# Nanobody design against a Halomonas PadR C-terminal domain-containing protein

Target, a transcription regulator PadR C-terminal domain-containing protein from Halomonas (possibly one domain of it): MFAKFFAWERWPEQARREELTAFREQLKERLTTYAAIEREWFSDPQALTPAQRAPWHTLRLGQRLTETWVEWVEEVMEED

Starting nanobody, numbered sequentially along the chain: QVQLVESGGGLVQAGGSLRLSCAASGSSVRLNQMGWYRQAPGKQRDFLAVIYSVGATDYADSVKGRFTISRDNAKNTAYLQMNSLKVEDTAVYYCAARTLRSGGWAYWGQGTQVTVSS

Computed backbone of the complex, before any changes:
Amino acid sequence: MFAKFFAWERWPEQARREELTAFREQLKERLTTYAAIEREWFSDPQALTPAQRAPWHTLRLGQRLTETWVEWVEEVMEED
Amino acid sequence: QVQLVESGGGLVQAGGSLRLSCAASGSSVRLNQMGWYRQAPGKQRDFLAVIYSVGATDYADSVKGRFTISRDNAKNTAYLQMNSLKVEDTAVYYCAARTLRSGGWAYWGQGTQVTVSS
């Protein structure tokens, strides 16, 4: 995915938009999965046990990285 | 910082519906996730629903199919449509939000009471 976006100025505008839309939907699916994991395994984030802390931070990293990709895709789509 | 203000709570008969709103103010930061929790007297705060800015959602099993979370990113507002309400849904309902940078739920509203009578 990442390498495709380095050369997208050579693509027709419609094809670029279709690719960005498909990627955004994949990211949305990942966020749905992360939300379900958090609900199942970390149901009270204000009362995590010590054993839950490192796994919860790993989940948050995944959420944050995925949300950053969403913001990038939306920025690129708005600019062109 | 961000302030969250819930509205739309009240008294409703079992089988009825309510729509809660959570308006965020006082910040230009993106609220990447907004969610709803509830707490009945003497009980732990329970997760109900979450929505990402991109529209991805998740629900607690106890409300799935009856409650729908949505958001309006332009208004920085989340909604909880609650249908087929039961007496056991009686609780204080809290809105929560987090940013990309926050470790947990960084912002909480003061809560709105929902009372379901038989």
């Amino acid at each position: 995915m990442f390498a495709k976006f380095f050369a997208w100025e050579r693509w027709p505008e419609q094809a670029r938009r279709e690719e960005l839309t498909a990627f955004r939907e994949q990211l949305k699916e990942r966020l749905t999965t992360y939300a379900a994991i958090e609900r199942e395994w970390f149901s009270d984030p204000q009362a995590l046990t010590p054993a839950q802390r490192a796994p919860w931070h790993t989940l948050r990293l995944g959420q944050r990285l995925t949300e950053t990709w969403v913001e990038w895709v939306e920025e690129v789509m708005e600019e062109d | 910082q961000v302030q969250l203000v819930e509205s739309g709570g009240g008294l409703v008969q079992a089988g009825g519906s309510l729509r809660l709103s959570c308006a965020a103010s006082g910040s230009s930061v993106r609220l990447n996730q907004m969610g709803w929790y509830r707490q009945a007297p003497g009980k732990q705060r329970d997760f109900l629903a979450v929505i990402y800015s991109v529209g991805a959602t998740d629900y607690a099993d106890s409300v799935k199919g009856r409650f729908t979370i949505s958001r309006d990113n332009a208004k920085n507002t989340a909604y909880l449509q609650m249908n087929s309400l039961k007496v056991e849904d009686t609780a204080v309902y809290y809105c929560a939000a987090r940013t990309l940078r926050s470790g947990g739920w960084a912002y909480w509203g003061q809560g709105t009471q929902v009372t379901v009578s038989s």

Binding was never measured, and all structures and outcomes here are computed predictions.

## Round 1

The nanobody's CDR3 was changed from leucine 100 to arginine. Leu100 had rested against target Arg64 and Glu67, with a backbone hydrogen bond to Arg64. The modelled interaction got stronger, and the variant became the incumbent.

Arg100 stayed against Arg64 and hydrogen-bonded to that residue's backbone and to target Thr68, while its own backbone bonded to Arg60. These polar contacts probably outweighed the repulsion from Arg64.

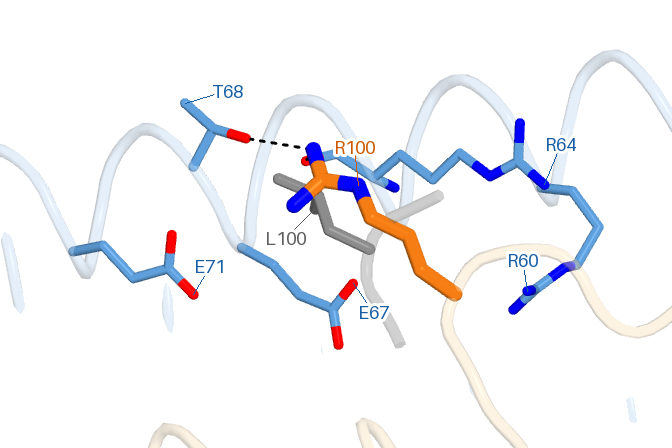
Leucine 100 to arginine beside target Arg60, Arg64 and Thr68, with the old side chain gray, the new one orange and target residues blue. In every panel, a dashed line is a polar contact in that particular model; a bond that most other predictions lack is treated as absent in the text.

## Round 2

The substitutions were glutamine 33 to asparagine in CDR1, and tyrosine 52 to valine and aspartate 58 to tyrosine in CDR2. Gln33 had only grazed the target. Tyr52 had lain against target Leu31, Ala35 and Glu67, hydrogen-bonding to Gln63 and the Leu31 backbone, and Asp58 had formed a salt bridge with Arg39.

The calculation strongly disfavored the set, and no reliable binding mode emerged. Losing the large, well-connected Tyr52 is a plausible cause, though it was not tested alone.

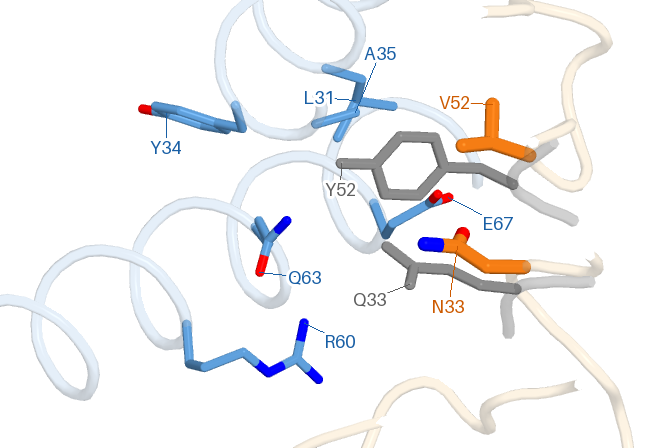
Tyrosine 52 to valine and glutamine 33 to asparagine, with target Leu31, Ala35, Gln63 and Glu67.

## Round 3

CDR2 received valine 50 to tryptophan, at a position that had just brushed target Ala35. This was predicted to be harmful. Trp50 reached target Ala35, Glu38 and Arg39, but the added contact did not pay, perhaps because the bulky ring crowded two charged side chains.

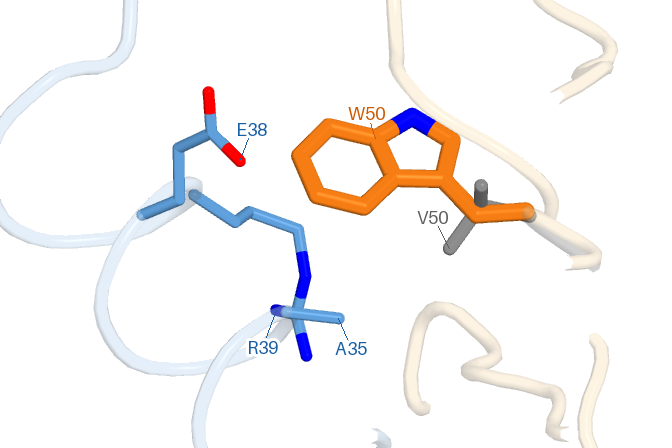
Valine 50 to tryptophan, with target Ala35, Glu38 and Arg39.

## Round 4

This round combined threonine 57 to aspartate, aspartate 58 to tyrosine, arginine 98 to tyrosine and arginine 100 to tyrosine. Thr57 had bonded through its backbone to target Thr32, and Asp58 had paired with Arg39. In CDR3, Arg98 had paired with target Glu38 close to the like-charged Arg60, and Arg100 had lain beside Arg64.

The variant was predicted to bind more tightly and replaced the incumbent. Asp57 kept the backbone bond, and Tyr58 spread across target Thr32, Ala35, Ala36 and Arg39. Tyr98 hydrogen-bonded to Glu38 and Arg60, while Tyr100 lay along Gln63, Arg64 and Glu67, bonding to the last. Broader packing and less repulsion may both have helped, but no single substitution can be credited.

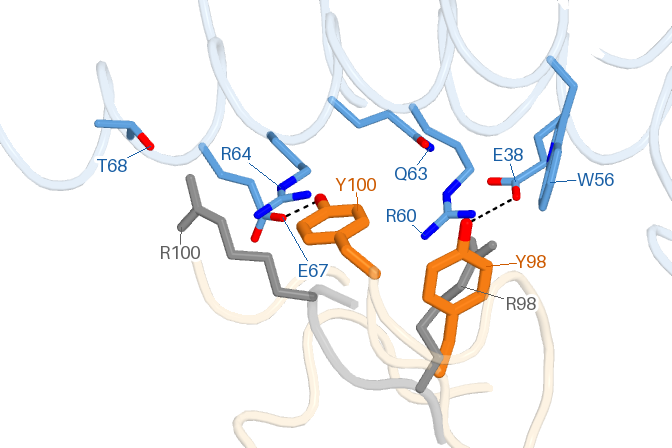
Arginine 100 to tyrosine and arginine 98 to tyrosine, with target Glu38, Arg60, Arg64 and Glu67.

## Round 5

Arginine 30 to tyrosine in CDR1 accompanied tyrosine 58 to arginine and tyrosine 100 to phenylalanine. Arg30 had formed a salt bridge with target Glu71, Tyr58 had covered the Thr32 to Arg39 patch, and Tyr100 had hydrogen-bonded to Glu67.

The combination was predicted to be severely damaging, and the nanobody could not be placed with confidence. It removed two polar partners of target glutamates and probably set a positive charge against target Arg39, any of which could have mattered.

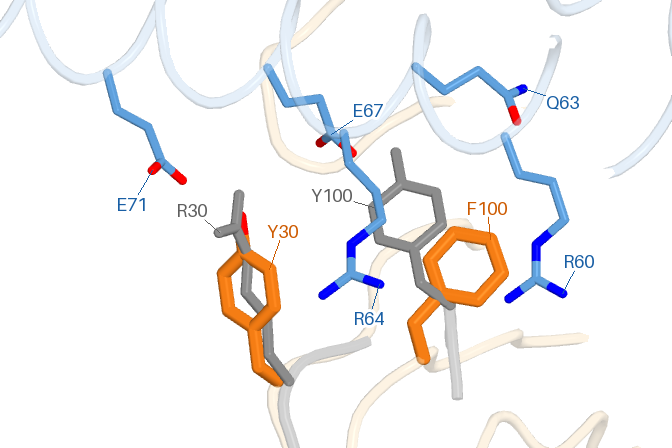
Tyrosine 100 to phenylalanine and arginine 30 to tyrosine, overlaid on the earlier pose, with target Arg64, Glu67 and Glu71.

## Round 6

The nanobody took tyrosine 52 to phenylalanine, tyrosine 58 to arginine, tyrosine 100 to leucine and glycine 103 to leucine. Tyr52 had hydrogen-bonded to target Gln63 and the backbones of Leu31 and Ala35. Tyr58 had leaned on Arg39 and Tyr100 on Arg64, while Gly103 had skimmed Pro45, Trp56 and Arg60.

Predicted binding was far weaker, with no dependable pose. Phenylalanine lacks the hydroxyl that Tyr52 presumably bonded through, although the other substitutions could also be responsible.

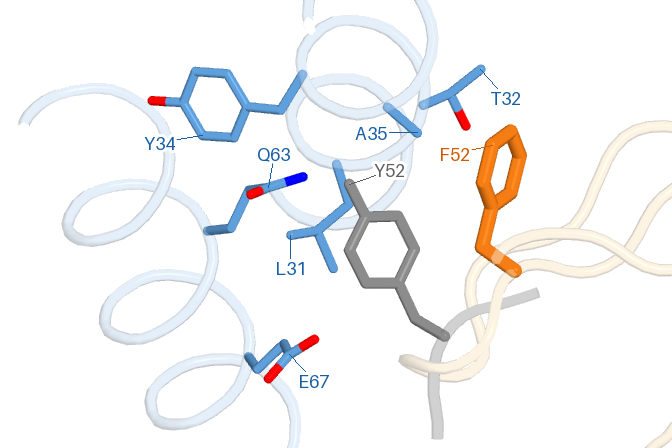
Tyrosine 52 to phenylalanine, with target Leu31, Ala35 and Gln63.

## Round 7

Arginine 30 to lysine was tried with tyrosine 58 to asparagine and tyrosine 100 to leucine. Arg30 had paired with target Glu71, and the tyrosines had packed around Ala35 and Arg64 respectively.

The calculation heavily disfavored this variant and found no convincing placement. Lysine preserves the charge, so the two lost rings are likelier causes. Asparagine offers neither tyrosine's surface nor aspartate's attraction to target Arg39.

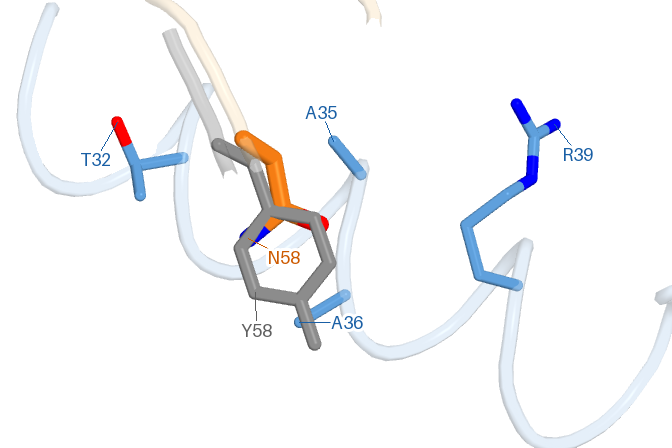
Tyrosine 58 to asparagine, with target Thr32, Ala35, Ala36 and Arg39.

## Round 8

Valine 54 to arginine in CDR2 joined tyrosine 98 to phenylalanine and tyrosine 100 to methionine. Val54 had nestled against target Glu67, Val70 and Glu71. Tyr98 had hydrogen-bonded to Glu38 and Arg60, and Tyr100 to Glu67.

The modelled interaction got much weaker, leaving the pose uncertain. Arginine may have been too long for the valine's site, and CDR3 lost two hydroxyls facing charged residues.

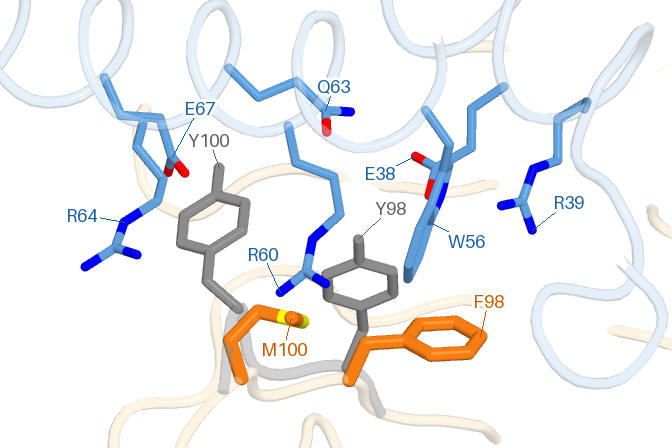
Tyrosine 100 to methionine and tyrosine 98 to phenylalanine, overlaid on the earlier pose, with target Glu38, Arg60 and Glu67.

## Round 9

Tyrosine 58 to aspartate, tyrosine 98 to arginine and tyrosine 100 to leucine restored three starting residues. The tyrosines had contacted the target around Ala35, Glu38 and Arg64 respectively. The result was predicted to bind more weakly than the incumbent.

Salt bridges to target Arg39 and Glu38 returned, but position 58 no longer reached Thr32, Leu100 made no hydrogen bond to Glu67, and binder Tyr52 lost its bonds to the target backbone. The recovered charge pairs apparently did not cover those losses.

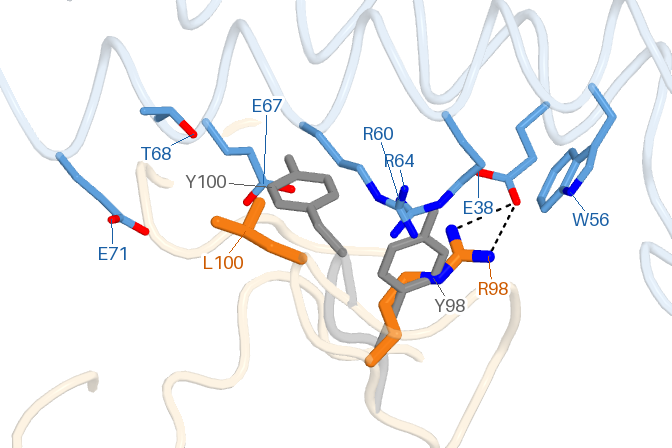
Tyrosine 100 to leucine and tyrosine 98 to arginine, with the old binder overlaid on the new pose, near target Glu38, Arg60 and Arg64.

## Round 10

Arginine 30 to lysine was tested alone, at the salt bridge with target Glu71. It was predicted to be harmless but brought no clear gain, so the incumbent stayed. Lys30 formed the same bridge, suggesting that either positive side chain serves.

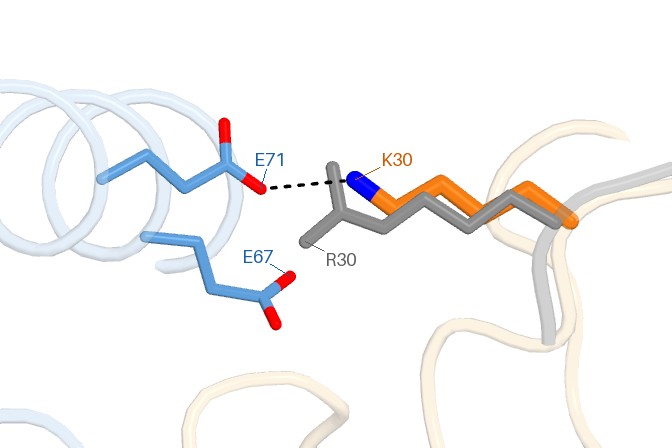
Arginine 30 to lysine, with target Glu67 and Glu71.

## Round 11

The substitutions were serine 53 to aspartate, tyrosine 98 to asparagine and arginine 101 to glutamine. CDR2's Ser53 had hydrogen-bonded to target Glu67 and Tyr98 to Glu38 and Arg60, while CDR3's Arg101 had scarcely met Arg60.

The set was predicted to be tolerated, without displacing the incumbent. Asp53 sat near the like-charged target Glu71, Asn98 made no lasting contact, and Gln101 remained peripheral. Binder Ser102 gained a backbone bond to Arg60 as Tyr100 lost touch with Glu67. These contacts do not explain the even result.

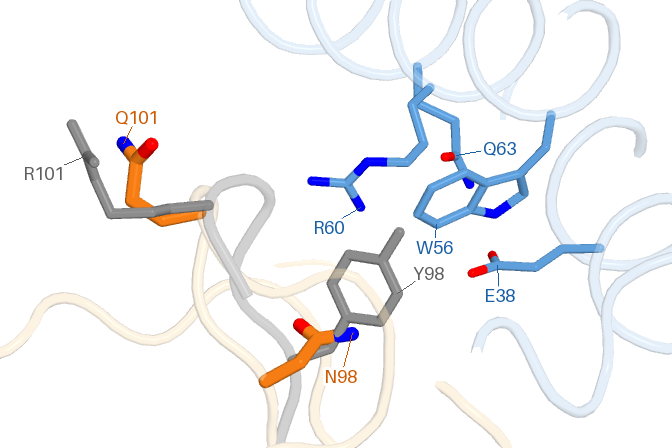
Tyrosine 98 to asparagine and arginine 101 to glutamine, with target Glu38 and Arg60.

## Round 12

Valine 54 to glutamate came with threonine 99 to tryptophan and glycine 103 to leucine. Val54 had packed against target Glu67, Val70 and Glu71, whereas the two CDR3 residues had made little contact.

This was predicted to be very harmful, and no trustworthy complex formed in the model. Glu54 would probably face two target glutamates, and the bulkier residues may have distorted CDR3.

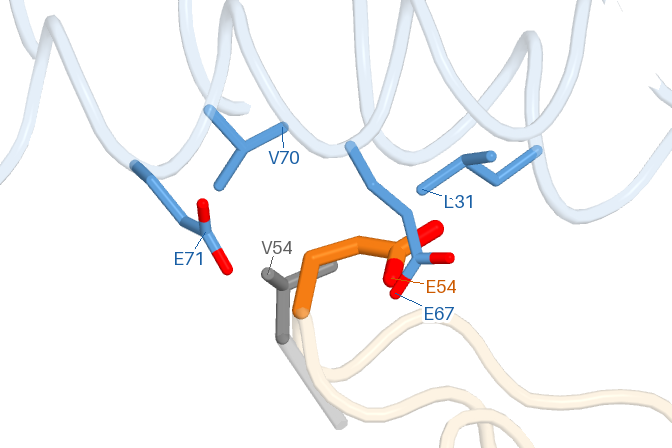
Valine 54 to glutamate, overlaid on the earlier pose, with target Glu67, Val70 and Glu71.

## Round 13

This round made serine 53 to alanine, tyrosine 98 to arginine and tyrosine 100 to glutamine. Ser53 and Tyr100 had both hydrogen-bonded to target Glu67, and Tyr98 to Glu38 and Arg60. The combination was predicted to be advantageous and became the incumbent.

Ala53 had no stable contact, and Arg98 regained the salt bridge with target Glu38, though close to Arg60. Gln100 packed against Arg64 and kept the backbone bond to Arg60, which binder Thr99 now bonded to as well. Pairing Glu38 while keeping position 100 polar and uncharged may explain the gain, and the two lost bonds to Glu67 appeared dispensable.

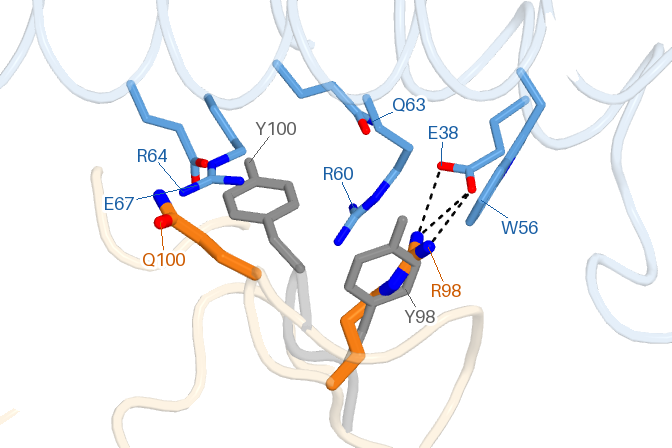
Tyrosine 100 to glutamine and tyrosine 98 to arginine, with target Glu38, Arg60 and Arg64.

## Round 14

Serine 28 to isoleucine in CDR1 was combined with aspartate 57 to threonine and glycine 103 to proline. Ser28 had made no regular contact, Asp57 had bonded through its backbone to target Thr32, and Gly103 had grazed Pro45 and Trp56.

Predicted binding hardly changed, and the incumbent was kept. Ile28 stayed clear of the target and Thr57 retained the bond. Pro103 packed against target Trp56 while binder Thr99 lost its bond to Arg60, possibly an even trade.

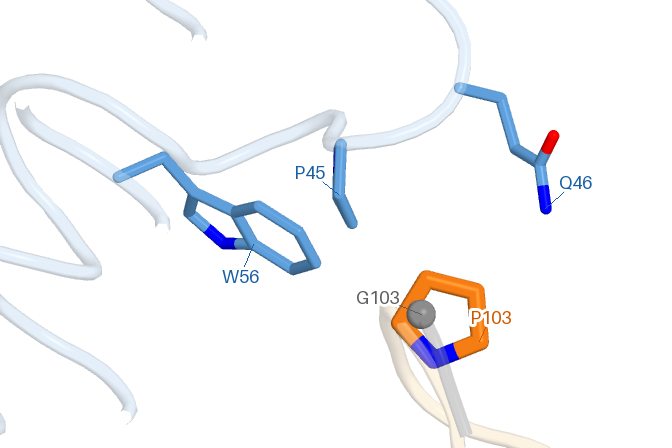
Glycine 103 to proline, with target Pro45, Gln46 and Trp56.

## Round 15

Arginine 30 to lysine was repeated on the current incumbent, where Arg30 still paired with target Glu71. The calculation favored neither version, so arginine stayed. Lys30 again kept the salt bridge, presumably because the charge was conserved.

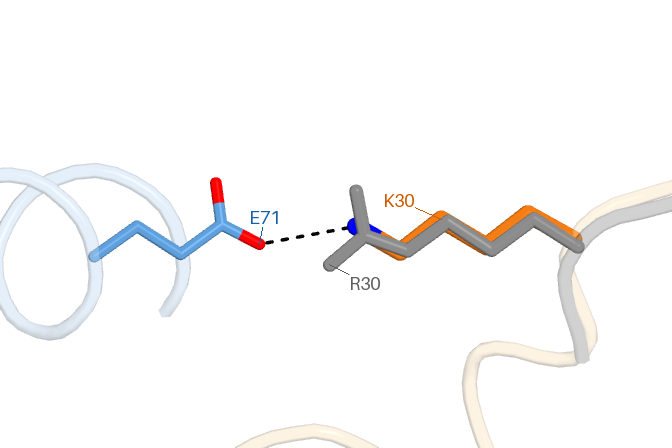
Arginine 30 to lysine, with target Glu71.

## Round 16

CDR3 received serine 102 to aspartate, at a position only marginally touching target Arg60. The substitution was predicted to be neutral and was not carried forward. Asp102 bonded to Arg60 through its backbone but formed no salt bridge, so its charge probably went unused.

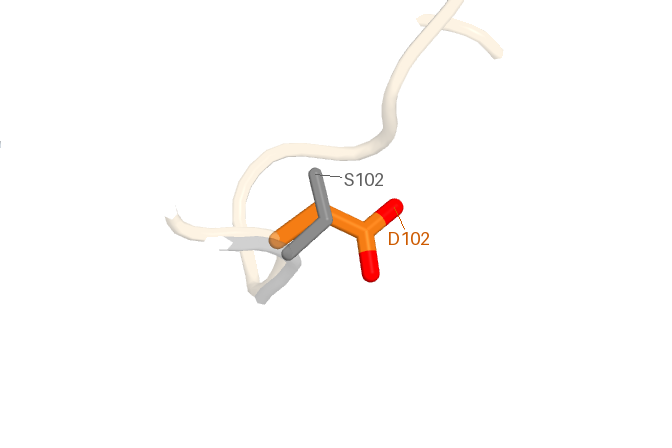
Serine 102 to aspartate, with no target residue close enough to be drawn.

## Round 17

Arginine 30 to lysine, aspartate 57 to threonine and serine 102 to aspartate were made together. The old residues had, respectively, paired with target Glu71, bonded to Thr32 and brushed Arg60. The modelled interaction was about as strong as before, and the incumbent remained.

The first two contacts survived. Binder Asp102 and Gln100 gained backbone bonds to target Arg60 and Arg64 respectively, while Thr99 lost its bond to Arg60, which looks like reshuffling with little net effect.

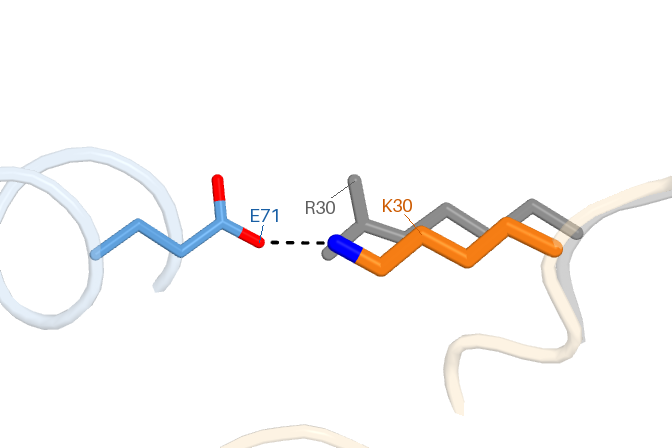
Arginine 30 to lysine, beside target Glu71.

## Round 18

The substitutions were asparagine 32 to histidine in CDR1, tyrosine 52 to tryptophan, arginine 98 to glutamate and glycine 103 to isoleucine. Asn32 and Gly103 had been marginal contacts. Tyr52 had hydrogen-bonded to target Gln63 and the Leu31 backbone, and Arg98 had paired with Glu38.

The variant was predicted to bind far more weakly. His32 bonded to target Glu67, and Ile103 packed against Pro45, Gln46 and Trp56. However, Trp52 packed without either hydrogen bond, and Glu98 faced the like-charged Glu38. These two changes probably outweighed the additions.

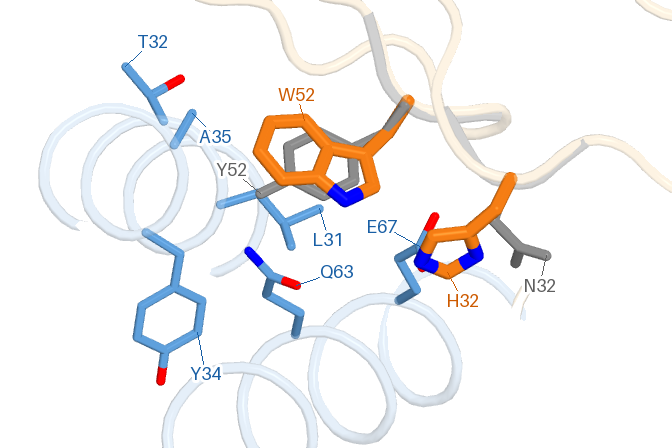
Tyrosine 52 to tryptophan and asparagine 32 to histidine, with target Leu31, Gln63 and Glu67.

## What the predictions favor against this target

The best design came from round 13 and was predicted to bind far more tightly than the start, with a confidently modelled interface. It carried serine 53 to alanine, threonine 57 to aspartate, aspartate 58 to tyrosine and leucine 100 to glutamine.

Final sequence: QVQLVESGGGLVQAGGSLRLSCAASGSSVRLNQMGWYRQAPGKQRDFLAVIYAVGADYYADSVKGRFTISRDNAKNTAYLQMNSLKVEDTAVYYCAARTQRSGGWAYWGQGTQVTVSS

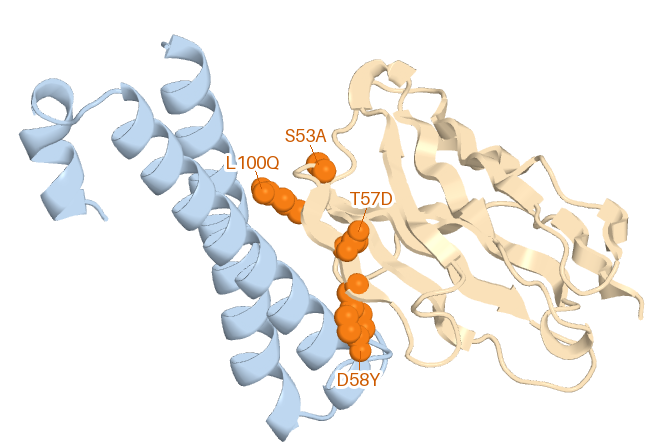
The final complex, with the target pale blue, the nanobody pale orange and side chains that differ from the start as orange spheres.

In CDR2, the predictions favored Tyr52, packed and hydrogen-bonded between target Leu31 and Gln63, compact Val54 against Val70, and Tyr58 across Thr32 to Arg39. Every variant replacing one of these fared worse, although always alongside other substitutions. Binder Ala56 against target Lys28 and Leu31, and framework Phe47 against Arg39, added packing but were never varied. Position 57 bonded through its backbone and accepted aspartate or threonine.

In CDR3, the calculation favored a polar side chain at 100, beside target Arg64, with the loop's backbone bonding to Arg60. Arg98 suited target Glu38, though tyrosine and asparagine also appeared in variants that held up. In CDR1, arginine or lysine at 30 paired equally well with target Glu71.

The predictions argued against tryptophan at binder position 50. Less certainly, since these came in combinations, they disfavored a charge at 54, arginine at 58, glutamate at 98 and a purely hydrophobic side chain at 100.